# Designing a minibinder against a GNAT acetyltransferase

The binder covers a glycine-containing loop and the neighbouring helices of a GNAT family acetyltransferase from Hyphomicrobiales. This surface combines exposed backbone with positively charged lysine and arginine side chains.

Target sequence: MIIEQERCTAAPTLKGERIIMRAHQASDFDACCALWADPDVVRYISGKPSSPTDTWGRILKYAGHWSLSGFGYWAVIEKDTGELIGDVGFSDFKRDITPSLDGLAEAGWVISPKFHGKGYAREAVELGLSWLKDSRLFPEAHCIIAPENKASVTLAERVGFEKYTDGTYMGSPTVFMKQSFT

Starting binder sequence: GRMSAKEFLEENYGYKNEEDYEDLIEFGPEQLEEFFEALEPEDLQELAELLREYVDEEDFTEAQREFLRRVQ

In silico complex, binder last:
Amino acid sequence: MIIEQERCTAAPTLKGERIIMRAHQASDFDACCALWADPDVVRYISGKPSSPTDTWGRILKYAGHWSLSGFGYWAVIEKDTGELIGDVGFSDFKRDITPSLDGLAEAGWVISPKFHGKGYAREAVELGLSWLKDSRLFPEAHCIIAPENKASVTLAERVGFEKYTDGTYMGSPTVFMKQSFT
Amino acid sequence: GRMSAKEFLEENYGYKNEEDYEDLIEFGPEQLEEFFEALEPEDLQELAELLREYVDEEDFTEAQREFLRRVQ
């Protein structure tokens, strides 16, 4: 009798129309450094470009989250060039936040500004949501977004998230959104 | 030759139907400067009209507001 399928210990490879989503590798370090040092990337997250040390910690956290939890973030690769263009996925960050997101799948997405406006973020988030729904790990996904980040709120709505409350994170207003996998 | 804003969006950004224009809200300085380099003033006015049509005024980023000021 097989009660449960083997869970993932690393990100599975997902193939979209223009992108491949795969596990982060140590060789992604330089590309991730370029991504997370960009002021436009971090504007609505930390507000500060990430150091190489912080970026390495992020890559390790991505791998560790898959290993410990069976879900996580993917590196987003543009098929034609092989270029890493973003980090997209789900995490349980254990945030000190109200209302709590502990034990929930919190979606997040970052796409290189060079690739903005071309639908890559939507393609990546839709691909990740499809995987999460098929995994049966969660009955829904959540995200939090700074209300002034209008592009991300719009994207979240386009891929099926709906606002359910306002809250605070680190002293700043935050919009809480969710999508049920009915 | 000369390319309209819609033609540039179709050829370089893959816009094919109305819902693709919702992605204009993602335009930052890098995209907007690309259009300044590629389009004539009257075609830049077309892009400004598209921004106003598909992005609510309250949702404009500072880059988009600066672009709109530059094309006036």

The loop includes target P113, K114 and H116 through G119, while the helices contribute A121, R122, K150, A151, T154 and R158. The binder has 72 residues, so every residue numbered above 100 belongs to the target.

All structures and binding outcomes here are predictions, with no experimental measurements behind them. Each variant makes one replacement in the incumbent, the best design so far, and only improvements are carried forward.

## The contacts around target G117 and R158

Is F27D predicted to harm or help the complex?

Result: It is very harmful. Binder F27 sits in a loop and rests against target G117. With aspartate there, the binder cannot be placed reliably. Glycine leaves its backbone accessible, and a short, charged side chain that prefers water probably covers it poorly.

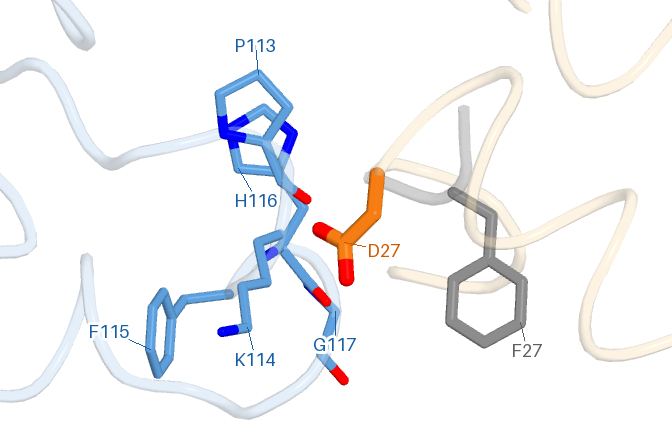
F27D laid onto the earlier pose near target H116 and G117, with the old side chain gray, the new one orange and target residues blue. These views use one predicted model apiece and draw its polar contacts as dashes; the description keeps to bonds found in a majority of the models.

Does D23N weaken predicted binding?

Result: Yes, it does. D23, in binder helix 2, lies against target G117 and forms a salt bridge with R158. Asparagine keeps the G117 contact but offers R158 only a hydrogen bond. The two side chains are nearly the same shape, which suggests that the negative charge matters.

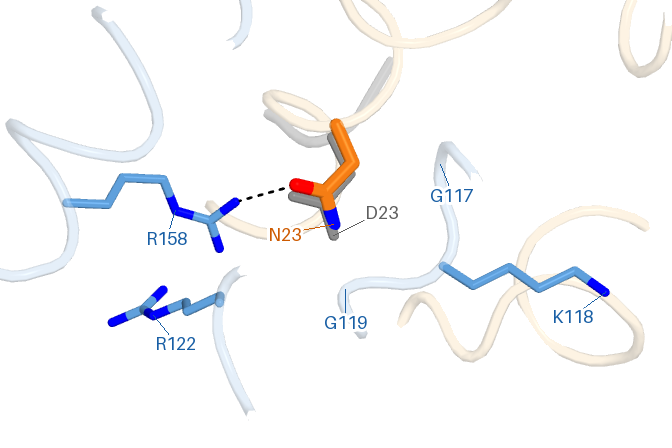
D23N beside target G117, R122 and R158.

Would ordering E19P be expected to give a better binder?

Result: No, a far worse one. The backbone of E19, in binder helix 2, hydrogen bonds to target R158, whereas the proline variant has no dependable binding arrangement. Proline restricts backbone geometry and lacks an amide hydrogen, so it may distort this part of the helix.

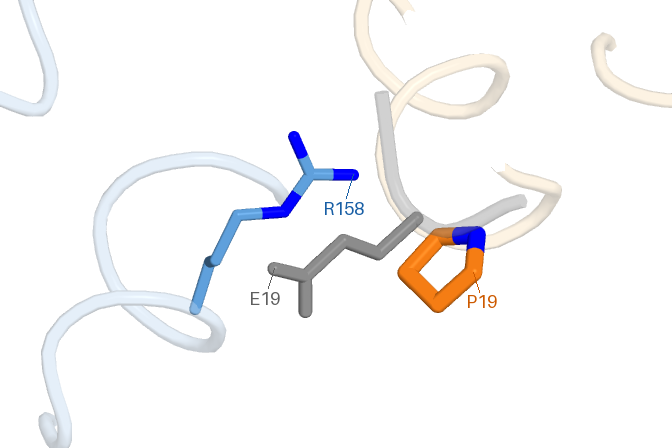
E19P beside target R158.

Where does F27Q land relative to the incumbent in the predictions?

Result: Far below it. Glutamine replaces the binder loop's ring against target G117, and the placement of the binder becomes uncertain. Since glutamine is neutral, charge alone cannot explain both results at this position. A strongly polar tip may be the shared difficulty.

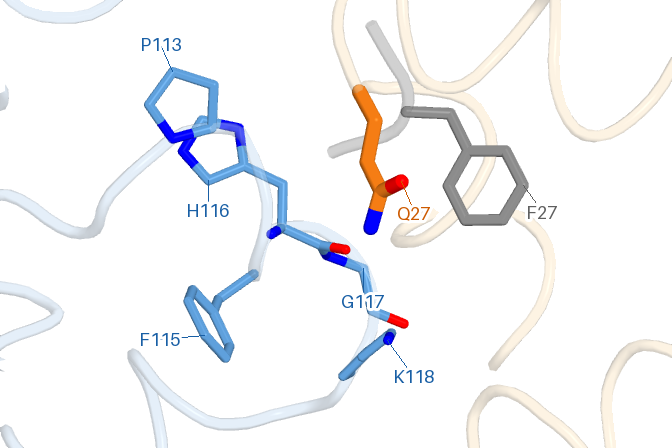
F27Q laid onto the earlier pose near target H116, G117 and K118.

Does Q31M undermine the incumbent's modelled binding?

Result: Yes, severely. Q31, in binder helix 3, hydrogen bonds to the backbone of target P113 and leans on H116. The methionine variant finds no convincing fit. Methionine has similar reach but cannot donate that hydrogen bond, which probably helps to position the helix.

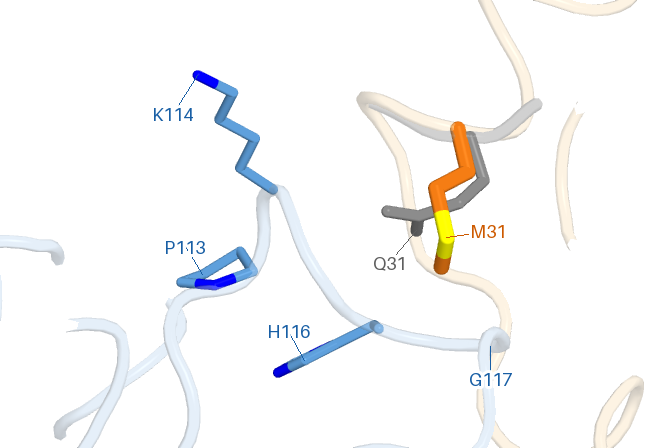
Q31M laid onto the earlier pose near target P113 and H116.

Is F27T harmful or helpful to the computed complex?

Result: Neither; it is roughly neutral and is not kept. Threonine only grazes target G117, where phenylalanine sits snugly, while binder D20 gains a salt bridge with target R158. That bridge may compensate, or threonine's compact, branched shape may suit the loop better than aspartate or glutamine does. An aromatic ring is evidently not essential.

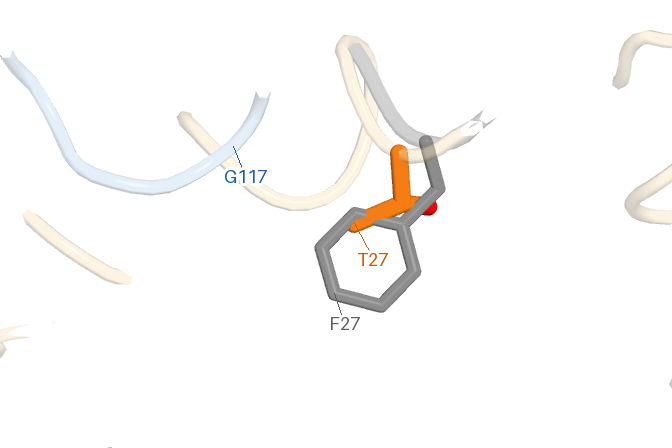
F27T beside target G117.

Does E19Q weaken modelled binding?

Result: No, binding looks unaffected, and E19 stays. The backbone hydrogen bond from helix 2 to target R158 gives way to a faint contact. Neither that bond nor the charge seems essential, which supports the idea that proline's harm comes from its effect on the backbone's shape.

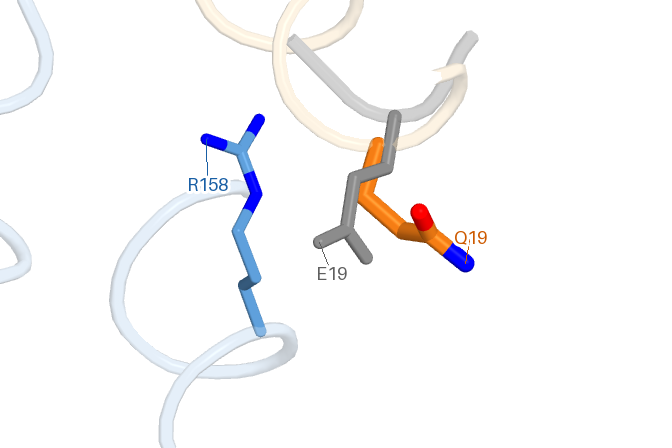
E19Q beside target R158.

Would ordering D23H give a better binder, going by the predictions?

Result: No, a worse one. Histidine in helix 2 keeps the contact with target G117 and adds G119 and R122, but loses the salt bridge to R158. As with asparagine, the likely cost is the missing negative charge, which broader contact does not repay.

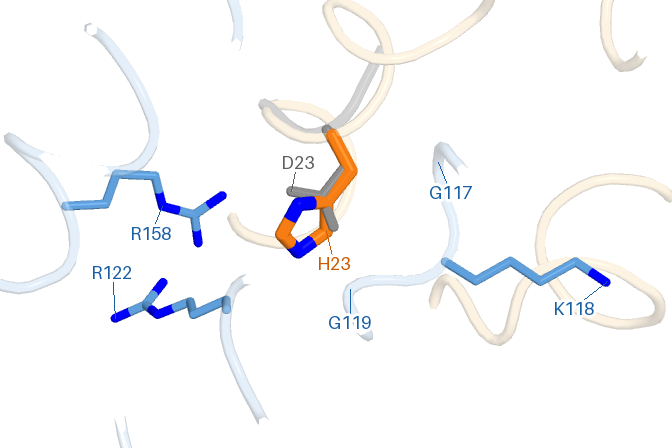
D23H among target G117, G119, R122 and R158.

## The loop's flanks at target P113 and K118

Where does E30L land relative to the incumbent in predicted binding?

Result: Above it, so this variant becomes the incumbent. E30, in binder helix 3, only brushes target P113 and K114, whereas leucine settles against P113. Proline's ring offers a nonpolar surface, which plausibly suits leucine better than a carboxylate, even with a lysine nearby.

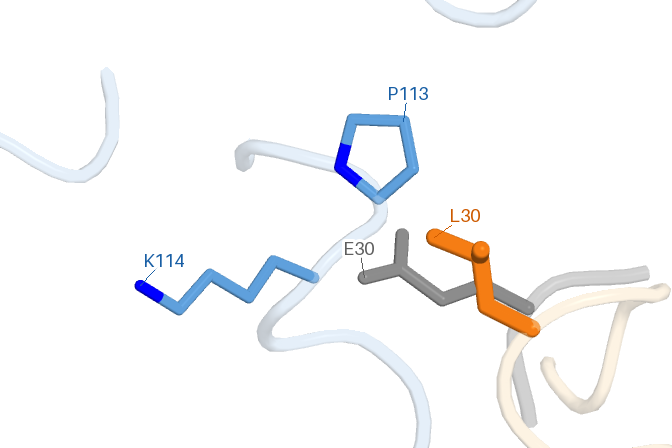
E30L beside target P113 and K114.

Does N12H undermine what the incumbent is predicted to do well?

Result: No, it builds on it, and the incumbent now carries N12H+E30L. At this position in binder helix 1, asparagine and histidine both make only glancing contact with target K118. The contacts do not explain the gain.

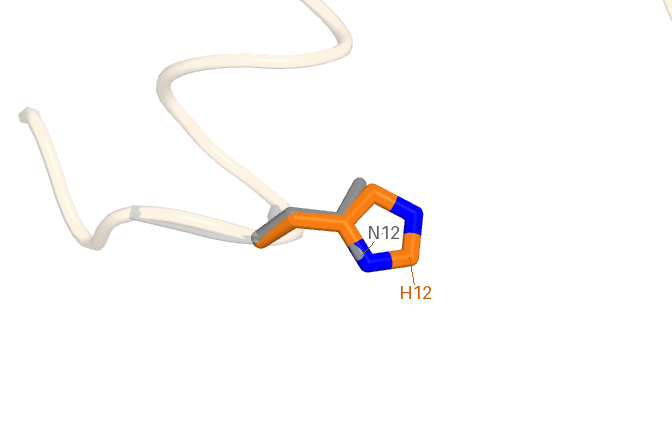
N12H, with no target residue close enough to be drawn.

## From target H116 across to K150

Is E26Y harmful or helpful to the modelled complex?

Result: Very harmful. E26, in binder helix 2, fits against target H116 and G117 and hydrogen bonds to the G117 backbone. Tyrosine keeps H116 but trades G117 for A151 and L155, bonding to the A151 backbone instead. Binder E22 also stops packing against target R158, although binder D20 gains a salt bridge to it. The bulky ring seems to rearrange the interface at the expense of a more valuable hold on the loop.

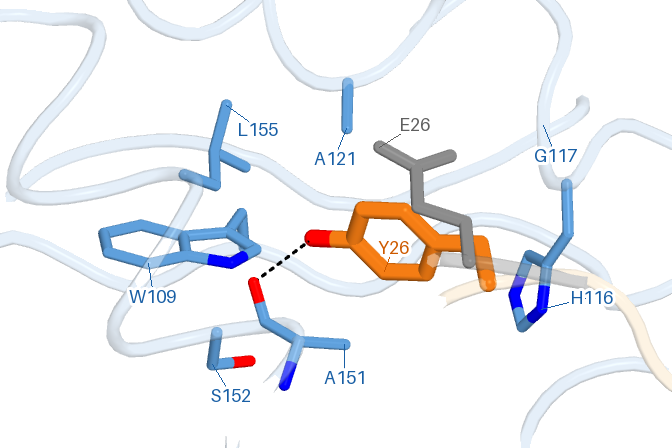
E26Y among target H116, G117, A151 and L155.

Does Y13T weaken computed binding?

Result: Yes, greatly. Y13, in binder helix 1, covers target G117 and K118, and with threonine no trustworthy complex emerges. A broad ring can lie across both backbone and lysine's hydrocarbon stem, a span that threonine is probably too short to cover.

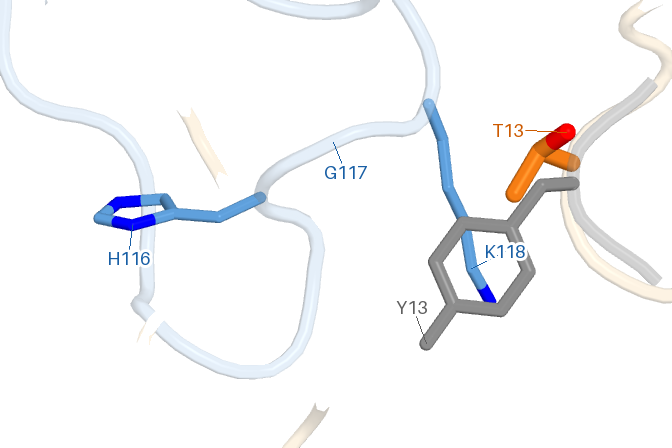
Y13T laid onto the earlier pose near target G117 and K118.

Would ordering D59P be expected to improve on the incumbent?

Result: No, the predicted binder is much worse. D59, in a binder loop, lies against target K150 and forms a salt bridge with it. Proline makes no lasting contact with the target. The lost charge pair is a likely cause, though proline may also reshape the loop.

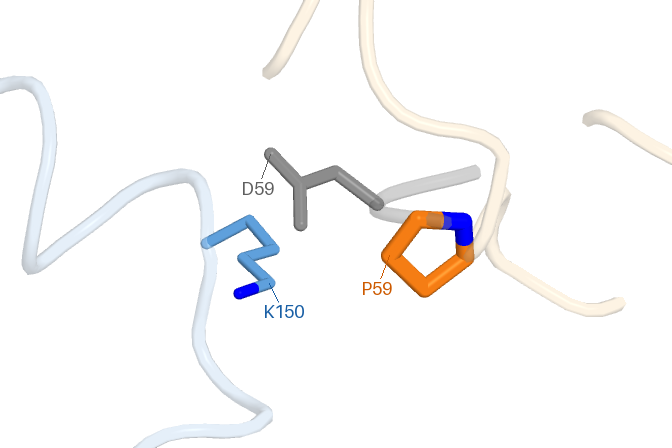
D59P near target K150, with the old binder laid onto the new pose.

## Binder loops beyond the contact surface

Where do the predictions put E40D relative to the incumbent?

Result: On par, so E40 stays. Neither glutamate nor aspartate in this binder loop touches the target consistently. Shortening the side chain while keeping its charge apparently changes little.

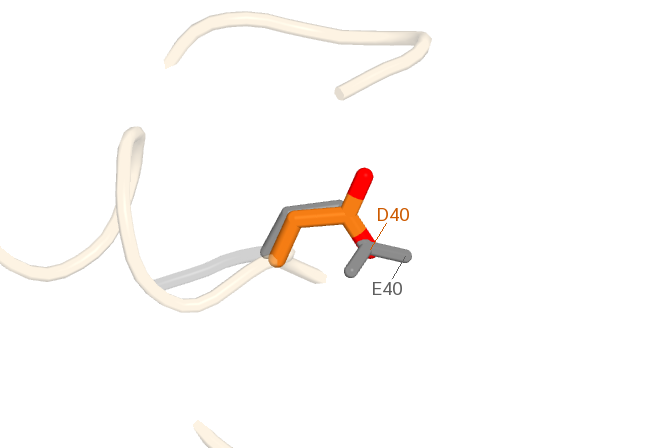
E40D, with no target residue near enough to be shown.

Does T61N undermine the incumbent's predicted binding?

Result: No, it improves it, and the incumbent becomes N12H+E30L+T61N. This binder loop position has no persistent target contact before or after, so contacts cannot account for the gain. An effect on the loop that carries D59 is possible but unproven.

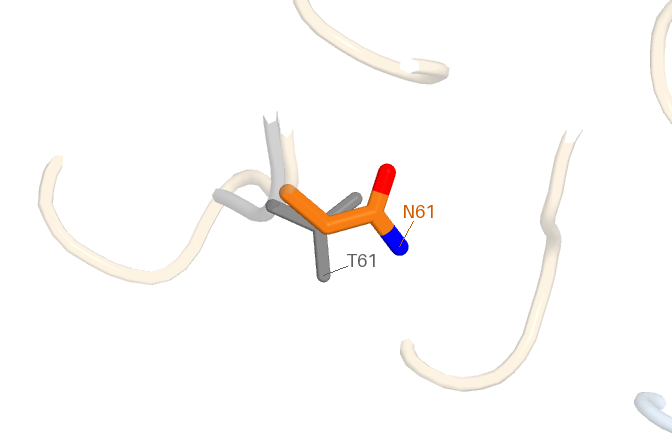
T61N, with no target residue close enough to appear.

## The target backbone at G117 and P113

Is E26R predicted to be harmful or helpful?

Result: Very harmful. Glutamate holds binder helix 2 against target H116 and G117, but with arginine the binder has no well-defined position. Arginine is longer, cannot accept a hydrogen bond as glutamate does, and brings positive charge to an already positive surface. Any of these could contribute.

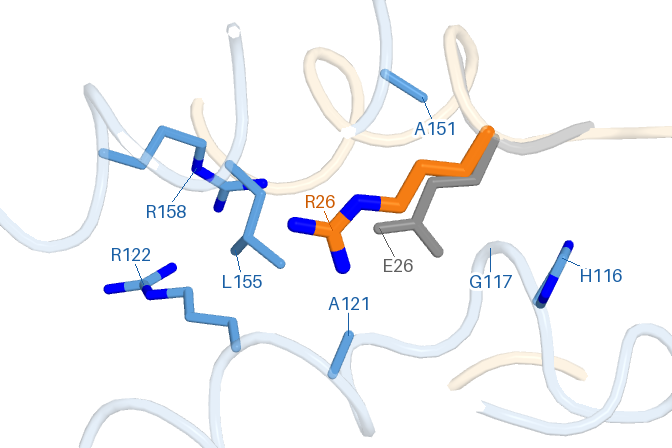
E26R laid onto the earlier pose near target H116, G117, R122 and R158.

Does E26A weaken predicted binding?

Result: Yes, it does. Alanine in helix 2 only skims target H116, G117 and A151, and the hydrogen bond to G117 is gone. The penalty is smaller than for tyrosine or arginine, suggesting that losing glutamate's contacts has one cost and adding an ill-fitting side chain has another.

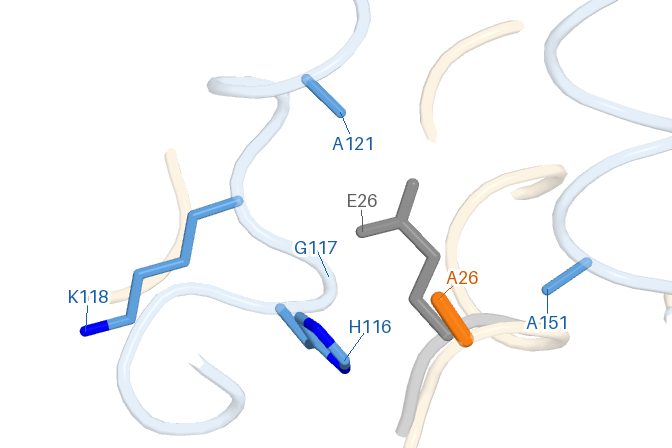
E26A beside target H116, G117 and A151.

Would ordering Q31I give a better binder, as modelled?

Result: No, a far worse one. Glutamine ties binder helix 3 to target P113 and H116, and isoleucine leaves the bound arrangement in doubt. Like methionine, it has no side-chain donor for the P113 backbone, so both results point to that hydrogen bond.

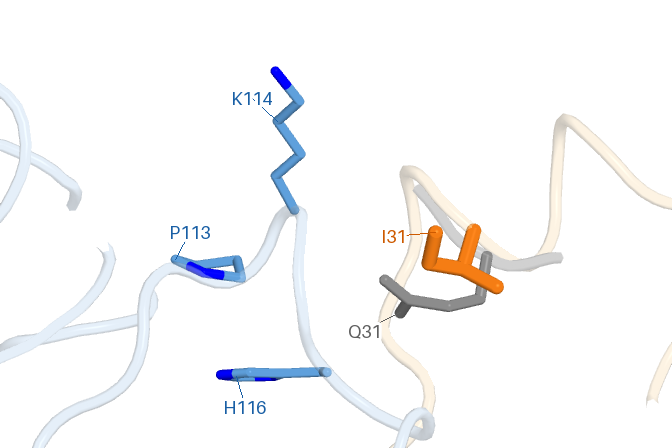
Q31I laid onto the earlier pose near target P113, K114 and H116.

## The whole interface

The best design is N12H+E30L+T61N. It is predicted to bind far better than the starting design, and its interface is modelled with confidence. It retains the original contacts and adds binder L30 against target P113, along with a hydrogen bond from binder D23 to the target G119 backbone that cannot be assigned to any one replacement.

Final binder sequence: GRMSAKEFLEEHYGYKNEEDYEDLIEFGPLQLEEFFEALEPEDLQELAELLREYVDEEDFNEAQREFLRRVQ

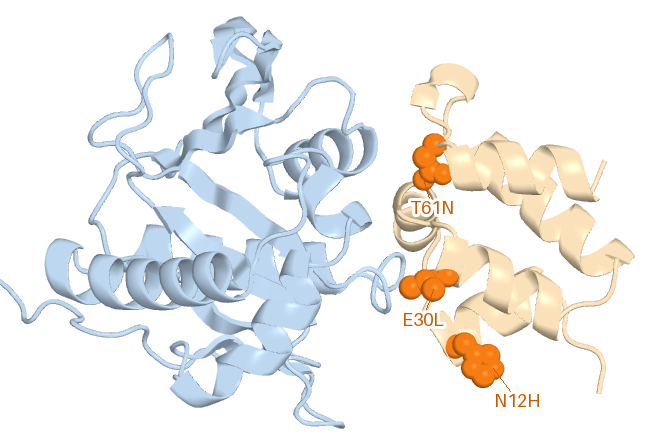
The final complex, with the target pale blue, the binder pale orange and side chains that differ from the start as orange spheres.

The predictions favor a binder that surrounds the target's P113 to G119 loop and meets the nearby positive charges with acids. That means aspartate at binder position 23 for target R158, aspartate at 59 for K150, glutamate at 26 for the G117 backbone and glutamine at 31 for the P113 backbone. Binder Y15, E22 and I25 also make contacts, but their preferences are untested.

For packing, the predictions favor tyrosine at binder position 13 over target G117 and K118, and nonpolar leucine at 30 against P113. Position 27 accepts phenylalanine or threonine, and 19 accepts glutamate or glutamine. Binder H12 and N61 help for reasons the contacts do not reveal.

They argue against removing the charge at 23, placing aspartate or glutamine at 27, shrinking 13 to threonine, or putting proline at 19 or 59. They also disfavor nonpolar side chains at 31 and bulky, positive or very small ones at 26, where the original side chains hydrogen bond to the target's backbone.